# A nanobody against a Mesorhizobium killer protein

## The target surface

The nanobody covers a largely helical face of the plasmid maintenance system killer protein from an unclassified Mesorhizobium. This face combines a nonpolar patch with polar and charged groups nearby. The structures are models, and every effect on binding described here comes from calculation, with no experiment behind it.

Target sequence: MLTYFSYQRLSSSMKVRFARKIDALVETDQANSTGLPAGVIASARTKLQFIRGARDERDLRQWTSLHFKRLKGDTNECSIRLNDQYRMHFTLDSSCQPNEIEVTFIGDPH

Starting nanobody: EVQLVESGGGVVQPGGSLRLSCVASRIIFSLGAMAWYRQTPGNQRDWLATILKSGSEFYADSVKGRFTVSRDNAKNTVYLQMNSLRPEDTALYYCRDEDREYWGQGTLVTVSS

This is the structural model for those sequences.
Amino acid sequence: MLTYFSYQRLSSSMKVRFARKIDALVETDQANSTGLPAGVIASARTKLQFIRGARDERDLRQWTSLHFKRLKGDTNECSIRLNDQYRMHFTLDSSCQPNEIEVTFIGDPH
Amino acid sequence: EVQLVESGGGVVQPGGSLRLSCVASRIIFSLGAMAWYRQTPGNQRDWLATILKSGSEFYADSVKGRFTVSRDNAKNTVYLQMNSLRPEDTALYYCRDEDREYWGQGTLVTVSS
């Protein structure tokens, strides 16, 4: 039987999936195959663990240097900073419980 | 520029507990997102835990259930309570101001029988 605390924890996790197979490697022992710098891989892993524990976008906004923002002109696409040059883009579907994230891009967008 | 000073490291037996502190100084505004990392020789720093300004807590799988991060915003201090310590927890422990991207100098934790 789930307790009140167990129920609250289950309702606060975001679900993460990857649109591109190459990006999904970032959390695996094949991460070097992504072609991303080692520091970017480490940053992405840390931030994905954080995202998997987050309740919704309000948690993402509280990490100021993450620079979470919604991208203009697209449906639900969002961006976070991995370092000065590298970004992670993802869609965020807040109509689902738990909220769902699909990583669409890890790289240097310009 | 922020200055972070960790303390509370030391030598402890397996199964023991330690509480680390990280005091921030030279802060005009309150602390934002704060985190703890650890490093063993020859390895990269491993993320352990993050605490947001709101008090929301996030943990790496390796320390869930054993470590608890907390904060006292009035004192610009972040804590890491470490329970059920194991020899593999032996490391140099750092706090980091995630928003300013500043590191402390670290405090050594040694878990040995």

Residues are numbered sequentially along each chain, without an antibody numbering scheme. The binder's CDR2 loop lies against the target's Phe50, Gly53, Ala54, Asp59 and Gln62. Its CDR3 loop meets the target's Trp63, Thr64 and Ser65 and reaches Arg81 on a strand. Ala33 in CDR1 also touches the target's Trp63, while framework Trp47 rests on the target's Thr46 and Gln49.

Each trial alters the binder and is compared with the working design, the best version so far.

## CDR2 around the target's Phe50 and Gln62

Trial 1 makes the change Leu52Tyr, and the predicted effect is strongly negative. The binder's Leu52 nestles against the target's Phe50, Asp59 and Gln62. With tyrosine there, the model finds no reliable placement for the nanobody, perhaps because a long, rigid ring cannot fit the space that leucine fills.

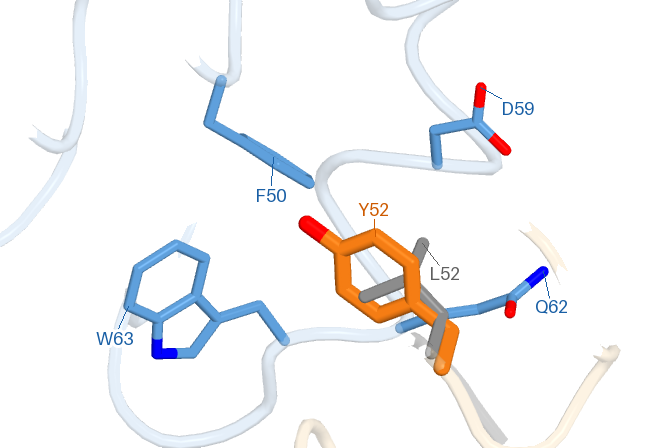
Leu52Tyr is overlaid on the earlier pose, with the old side chain gray, the new one orange, and the target's Phe50, Asp59, Gln62 and Trp63 blue. The close-ups each come from a single predicted structure, whose polar contacts are dashed; the text follows the consensus of the predictions, so the two can differ.

Trial 2 combines Ser54Thr and Phe58Lys, with a large negative predicted effect. The binder's Ser54 hydrogen-bonds to the target's Gln62, and its Phe58 covers the target's Phe50, Gly53, Ala54 and Asp59. The variant has no dependable binding geometry. Lysine would put a charge on a mostly nonpolar patch and threonine adds a branch beside Gln62, so either could be responsible.

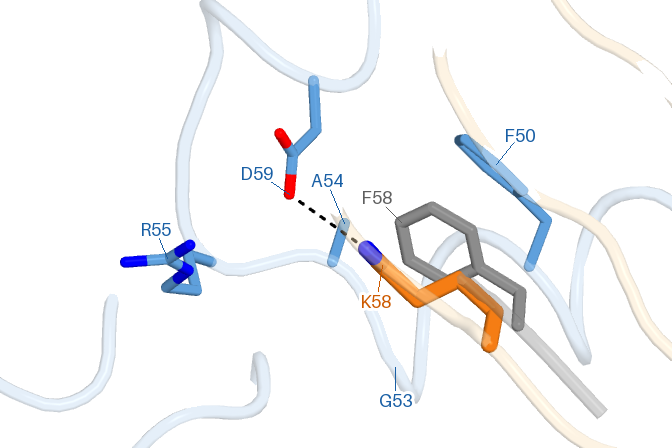
Phe58Lys is shown with the target's Phe50, Gly53, Ala54, Arg55 and Asp59.

For Leu52Phe, in trial 3, the predicted effect is sharply negative. Leucine's fit against the target's Phe50, Asp59 and Gln62 gives way to an uncertain complex. Phenylalanine lacks tyrosine's hydroxyl, so the ring itself is the likely difficulty.

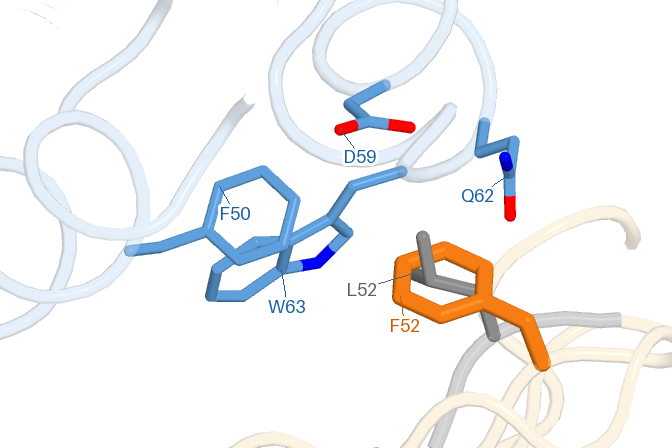
Leu52Phe appears beside the target's Phe50, Asp59, Gln62 and Trp63.

Trial 4 pairs Ser54Asp with Glu57Thr, and the predicted effect is strongly positive. Like serine, Asp54 hydrogen-bonds to the target's Gln62 through backbone and side chain. It also packs against that residue and forms a salt bridge with the target's Arg55, although it comes near the like charge of the target's Asp59. Glu57 has no lasting contact, and Thr57 only grazes the target's Arg9. Elsewhere, the binder's Asp99 gains a hydrogen bond to the target's Thr64.

The contacts suggest a role for the aspartate, but removing the charge at binder position 57 could also help. Both changes enter the working design.

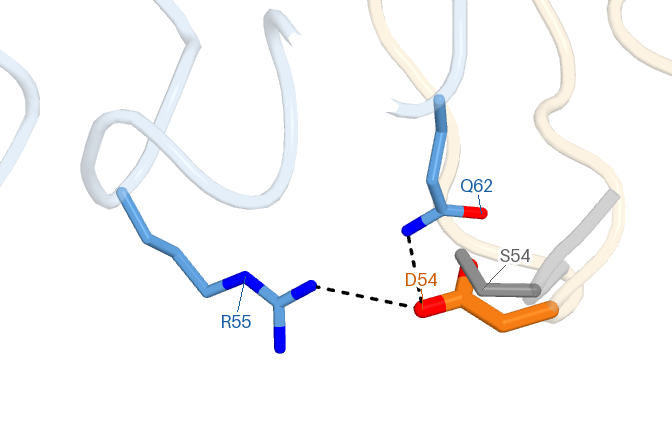
Ser54Asp is drawn with the target's Arg55 and Gln62.

In trial 5, Ile28Thr and Asp54Thr together have a heavily negative predicted effect. Position 28, in the binder's CDR1, makes no persistent target contact with either side chain. Thr54 still leans on the target's Gln62 but loses the hydrogen bonding to it and the salt bridge to Arg55. Those losses are a plausible cause, though an indirect effect through CDR1 remains possible.

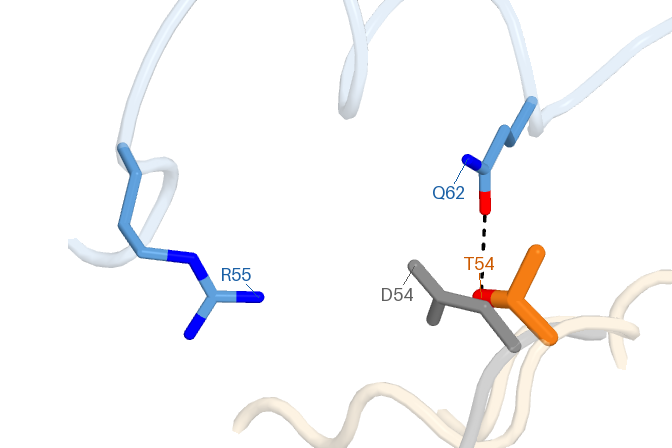
Asp54Thr is seen next to the target's Arg55 and Gln62.

## CDR3 at the target's Thr64, Ser65 and Arg81

Trial 6 introduces Asp99Tyr, whose predicted effect is large and negative. The binder's Asp99 sits against the target's Thr64 and hydrogen-bonds to its backbone and side chain. A small carboxylate is well suited to accepting such bonds at close range. Tyrosine probably cannot reproduce that geometry, and the model no longer positions the binder with confidence.

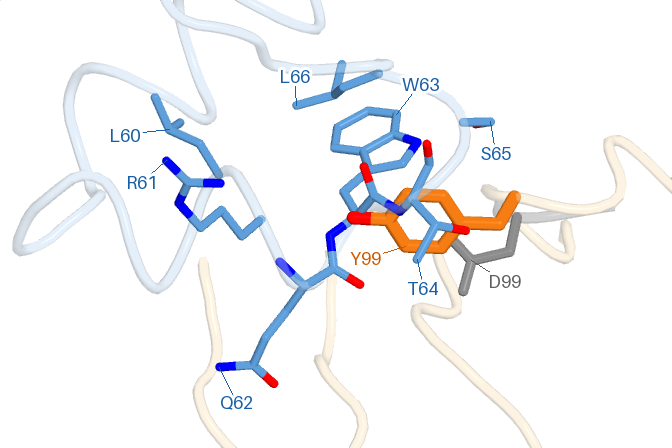
Asp99Tyr is laid onto the earlier pose beside the target's Leu60 through Leu66.

The predicted effect of Lys53Ala with Glu101Asn, in trial 7, is strongly negative. Lys53, in the binder's CDR2, only brushes the target's Gln62, whereas Glu101 in CDR3 packs against the target's Ser65 and forms a salt bridge with Arg81. No trustworthy complex emerges. The shorter, neutral asparagine cannot supply that charge pair, but its share of the loss cannot be separated from alanine's.

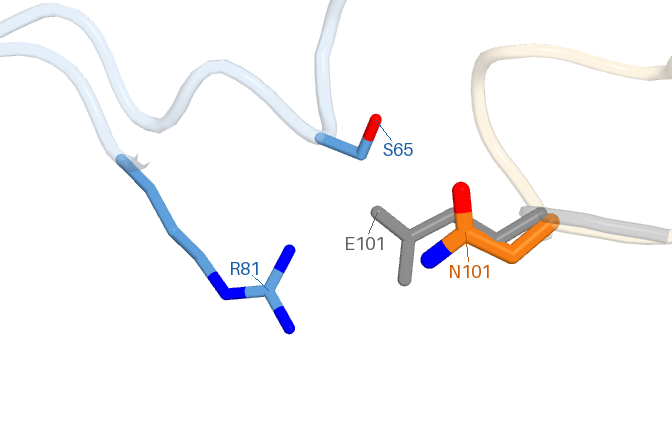
Glu101Asn is superimposed on the earlier pose with the target's Ser65 and Arg81.

## CDR2 beside the target's Asp59 and Gln62

Trial 8 tests Leu52Phe on the current working design, and the predicted effect is very negative. Leu52 still touches the target's Phe50, Asp59 and Gln62, and replacing it with the ring again leaves the placement unresolved. The changes at binder positions 54 and 57 apparently make no extra room here.

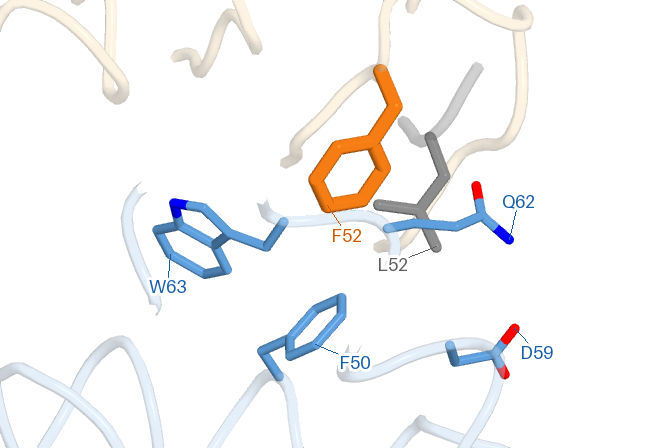
Leu52Phe is pictured among the target's Phe50, Asp59, Gln62 and Trp63.

Leu52Lys follows in trial 9, with a steeply negative predicted effect. Lysine might in principle pair with the target's Asp59, but no credible arrangement results. A slender, charged chain is probably a poor substitute for leucine's branched hydrocarbon against the target's Phe50 and Gln62.

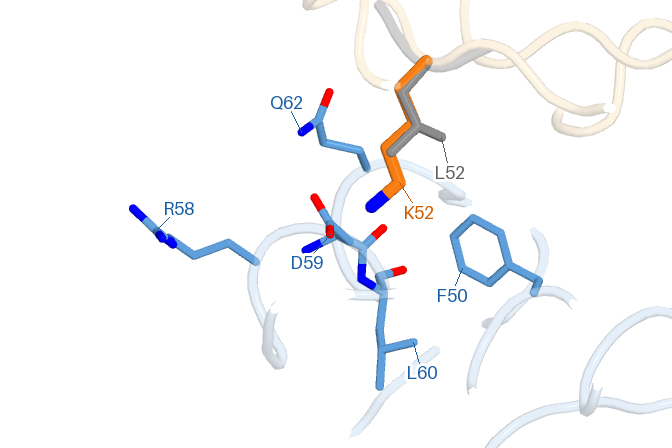
Leu52Lys is placed on the earlier pose near the target's Phe50, Arg58, Asp59, Leu60 and Gln62.

With Phe58Met, trial 10 gives a large negative predicted effect. The binder's Phe58 lies across the target's Phe50, Gly53, Ala54 and Asp59, while the methionine variant cannot be placed reliably. Both residues are hydrophobic, so that property alone seems insufficient. Methionine's flexibility may make it a less well-defined partner for this patch.

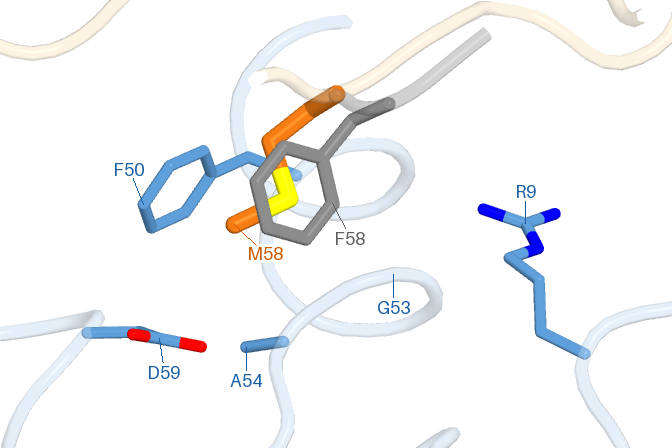
Phe58Met is shown alongside the target's Arg9, Phe50, Gly53, Ala54 and Asp59.

Trial 11 makes the change Lys53Arg, and its predicted effect is strongly negative. Both side chains carry a positive charge, and both make only glancing contact with the target's Gln62. The contacts do not explain the loss.

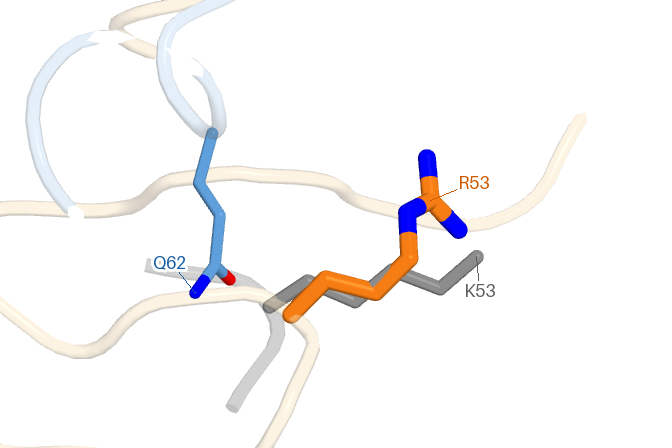
Lys53Arg is drawn next to the target's Gln62.

## The acidic side chains of CDR3

In trial 12, Asp99Leu has a sharply negative predicted effect. Leucine is branched much like aspartate, but its side chain cannot accept the hydrogen bonds that the target's Thr64 offers. The complex becomes uncertain, as it does with tyrosine, which suggests that this position needs a compact polar group.

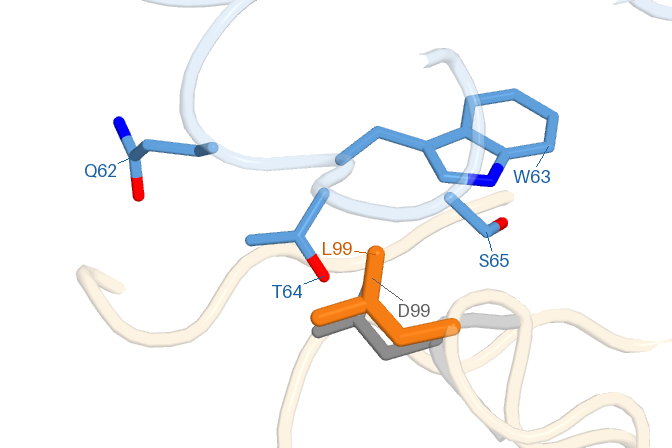
Asp99Leu is overlaid on the earlier pose with the target's Gln62, Trp63, Thr64 and Ser65.

Trial 13 tries Glu101Gln, and the predicted effect is negative by a wide margin. The binder's Glu101 rests on the target's Ser65 and pairs with Arg81, whereas glutamine yields no convincing pose. Because glutamine keeps nearly the same size and shape, this comparison points to the negative charge as the feature that matters.

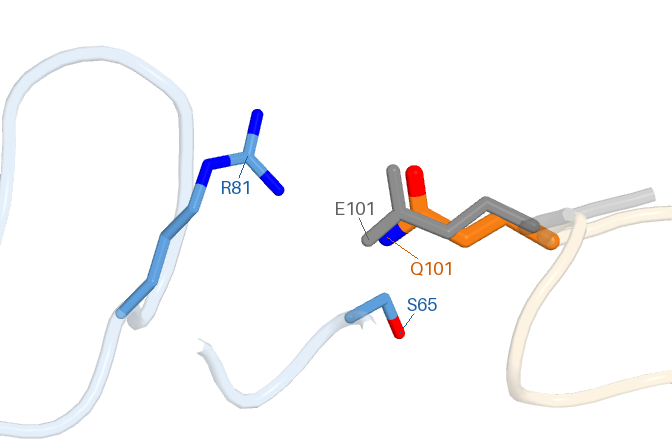
Glu101Gln appears with the target's Ser65 and Arg81.

## CDR2 from the target's Phe50 to Gln62

Trial 14 applies Leu52Tyr to the current working design, for a strongly negative predicted effect. As on the starting sequence, exchanging leucine's contacts with the target's Phe50, Asp59 and Gln62 for an aromatic ring leaves no well-defined complex.

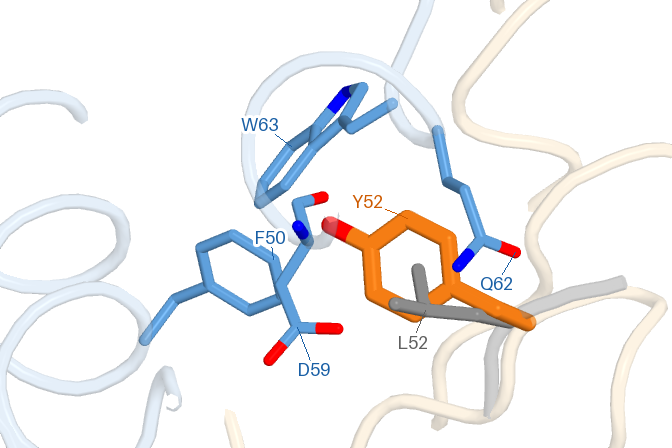
Leu52Tyr is set onto the earlier pose beside the target's Phe50, Asp59, Gln62 and Trp63.

For Leu52Ile, in trial 15, the predicted effect is large and negative. Isoleucine matches leucine in size and nonpolar character but branches closer to the backbone. Even this leaves the binder's position in doubt, implying that the space among the target's Phe50, Asp59 and Gln62 selects for leucine's particular shape.

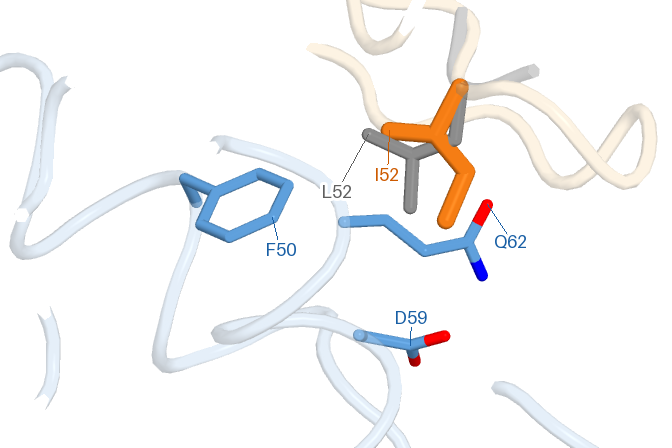
Leu52Ile is superimposed on the earlier pose with the target's Phe50, Asp59 and Gln62.

Trial 16 introduces Phe58Val, and the predicted effect is clearly positive. Valine keeps the packing on the target's Phe50, Gly53 and Ala54 but no longer reaches Asp59. The binder's Trp47 now also contacts the target's Phe50, and its Asp99 gains a hydrogen bond to the backbone of the target's Ser65. Meanwhile, the binder's Glu101 loses its packing on that serine, and its Asp54 loses both the salt bridge to the target's Arg55 and the close approach to Asp59.

A compact side chain with little freedom to move may let the surfaces settle together better than either bulky phenylalanine or flexible methionine does. Val58 joins the working design.

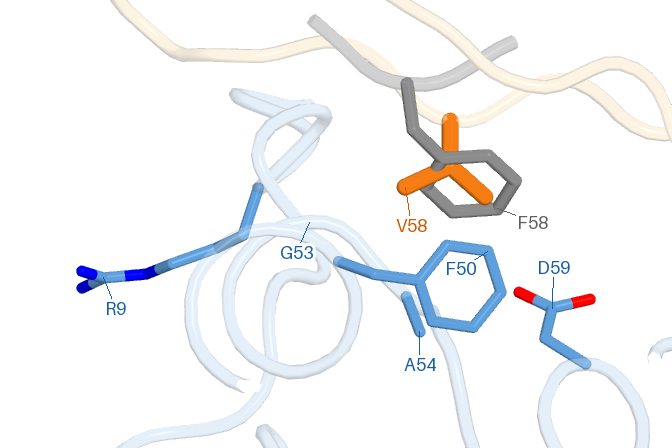
Phe58Val is displayed with the target's Arg9, Phe50, Gly53, Ala54 and Asp59.

Asp54Glu, in trial 17, has a strongly negative predicted effect. The longer acid forms a salt bridge with the target's Arg55 but also approaches the like-charged Asp59. It still packs on the target's Gln62, while a side-chain hydrogen bond to that residue replaces the backbone one. Elsewhere, the binder's Leu52 gains contact with the target's Trp63 and its Asp99 hydrogen-bonds to Ser65, but framework Tyr37 loses contact with the target's Thr46.

The extra length may shift how the loop sits, though the contacts give no clear cause. Gaining a salt bridge does not guarantee a better design.

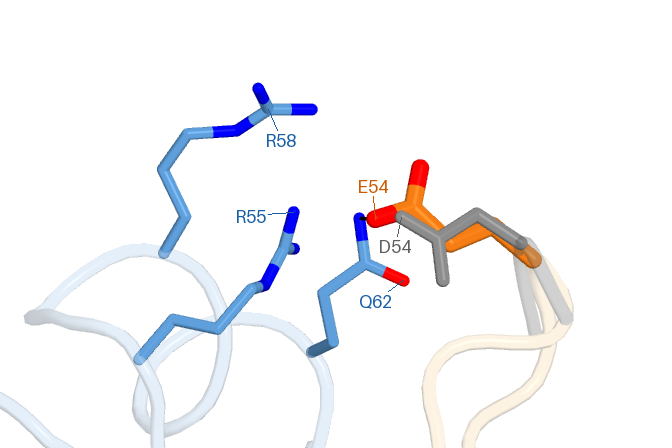
Asp54Glu is shown near the target's Arg55, Arg58 and Gln62.

Trial 18 combines Leu52Asp and Val58Gly, and the predicted effect is heavily negative. The binder's Leu52 and Val58 both pack on the target's Phe50, and without them the model cannot settle on a complex. Aspartate would bring a negative charge toward the target's Asp59, while glycine leaves no side chain to cover Gly53 and Ala54. Either change could account for the result.

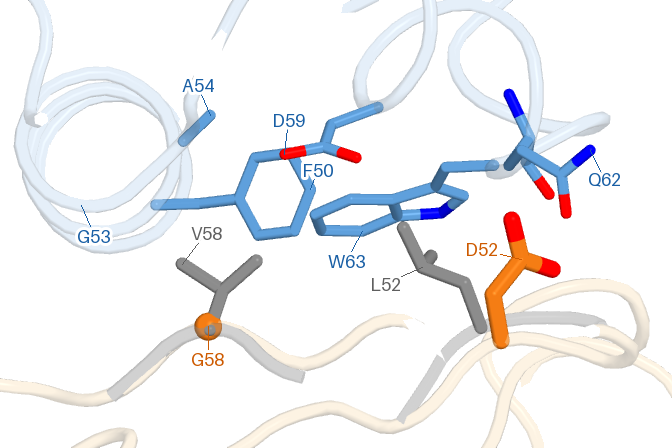
Leu52Asp and Val58Gly are laid onto the earlier pose with the target's Phe50, Gly53, Ala54, Asp59, Gln62 and Trp63.

In trial 19, the change is Val58Pro, and the predicted effect is plainly positive. Proline covers the same target residues as valine: Phe50, Gly53 and Ala54. The binder's Asp54 regains its salt bridge to the target's Arg55, along with its proximity to Asp59, and the binder's Ser56 gains a hydrogen bond to that target aspartate. Proline's ring restricts the backbone, so it may hold CDR2 in a favorable shape while preserving compact nonpolar contact. The change is kept.

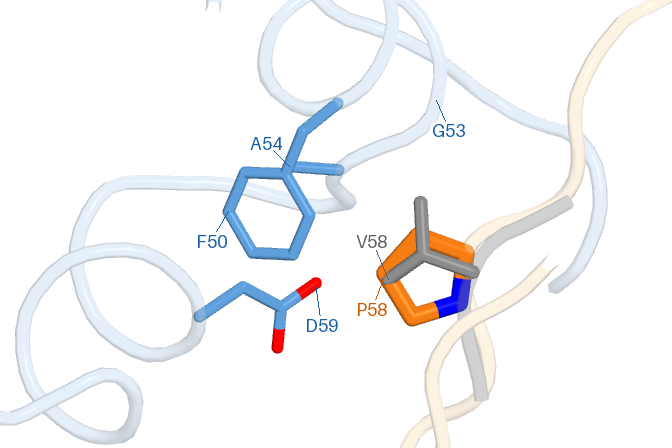
Val58Pro is drawn against the target's Phe50, Gly53, Ala54 and Asp59.

## The whole interface

The best design overall comes from trial 19 and carries Ser54Asp, Glu57Thr and Phe58Pro relative to the start. Its interface is modelled with confidence, and its predicted binding is much better than that of the starting nanobody.

Final nanobody: EVQLVESGGGVVQPGGSLRLSCVASRIIFSLGAMAWYRQTPGNQRDWLATILKDGSTPYADSVKGRFTVSRDNAKNTVYLQMNSLRPEDTALYYCRDEDREYWGQGTLVTVSS

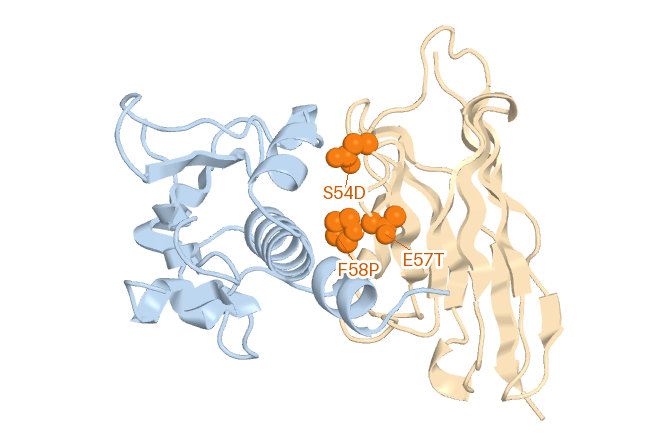
The whole final complex shows the target in pale blue and the binder in pale orange, with side chains that differ from the start as orange spheres.

Around the target's Phe50, the predictions favor closely fitted nonpolar side chains. Binder position 52 needs leucine, with aromatic rings, lysine and even isoleucine all disfavored. Position 58 does best with compact, constrained proline, followed by valine, and poorly with flexible methionine. The binder's Trp47 and Thr50 complete this patch, and its Ala33 and Glu98 pack on the target's Trp63, though none of these is varied.

At the polar sites, the predictions favor acids of particular lengths. Aspartate at binder position 54 hydrogen-bonds to the target's Gln62 and reaches Arg55, in a loop that also carries Thr57 and retains Lys53. Aspartate at position 99 engages the target's Thr64 and Ser65, and glutamate at position 101 pairs with Arg81. The models argue against lengthening Asp54, replacing Lys53 with arginine, putting a hydrophobic side chain at position 99, or neutralizing Glu101.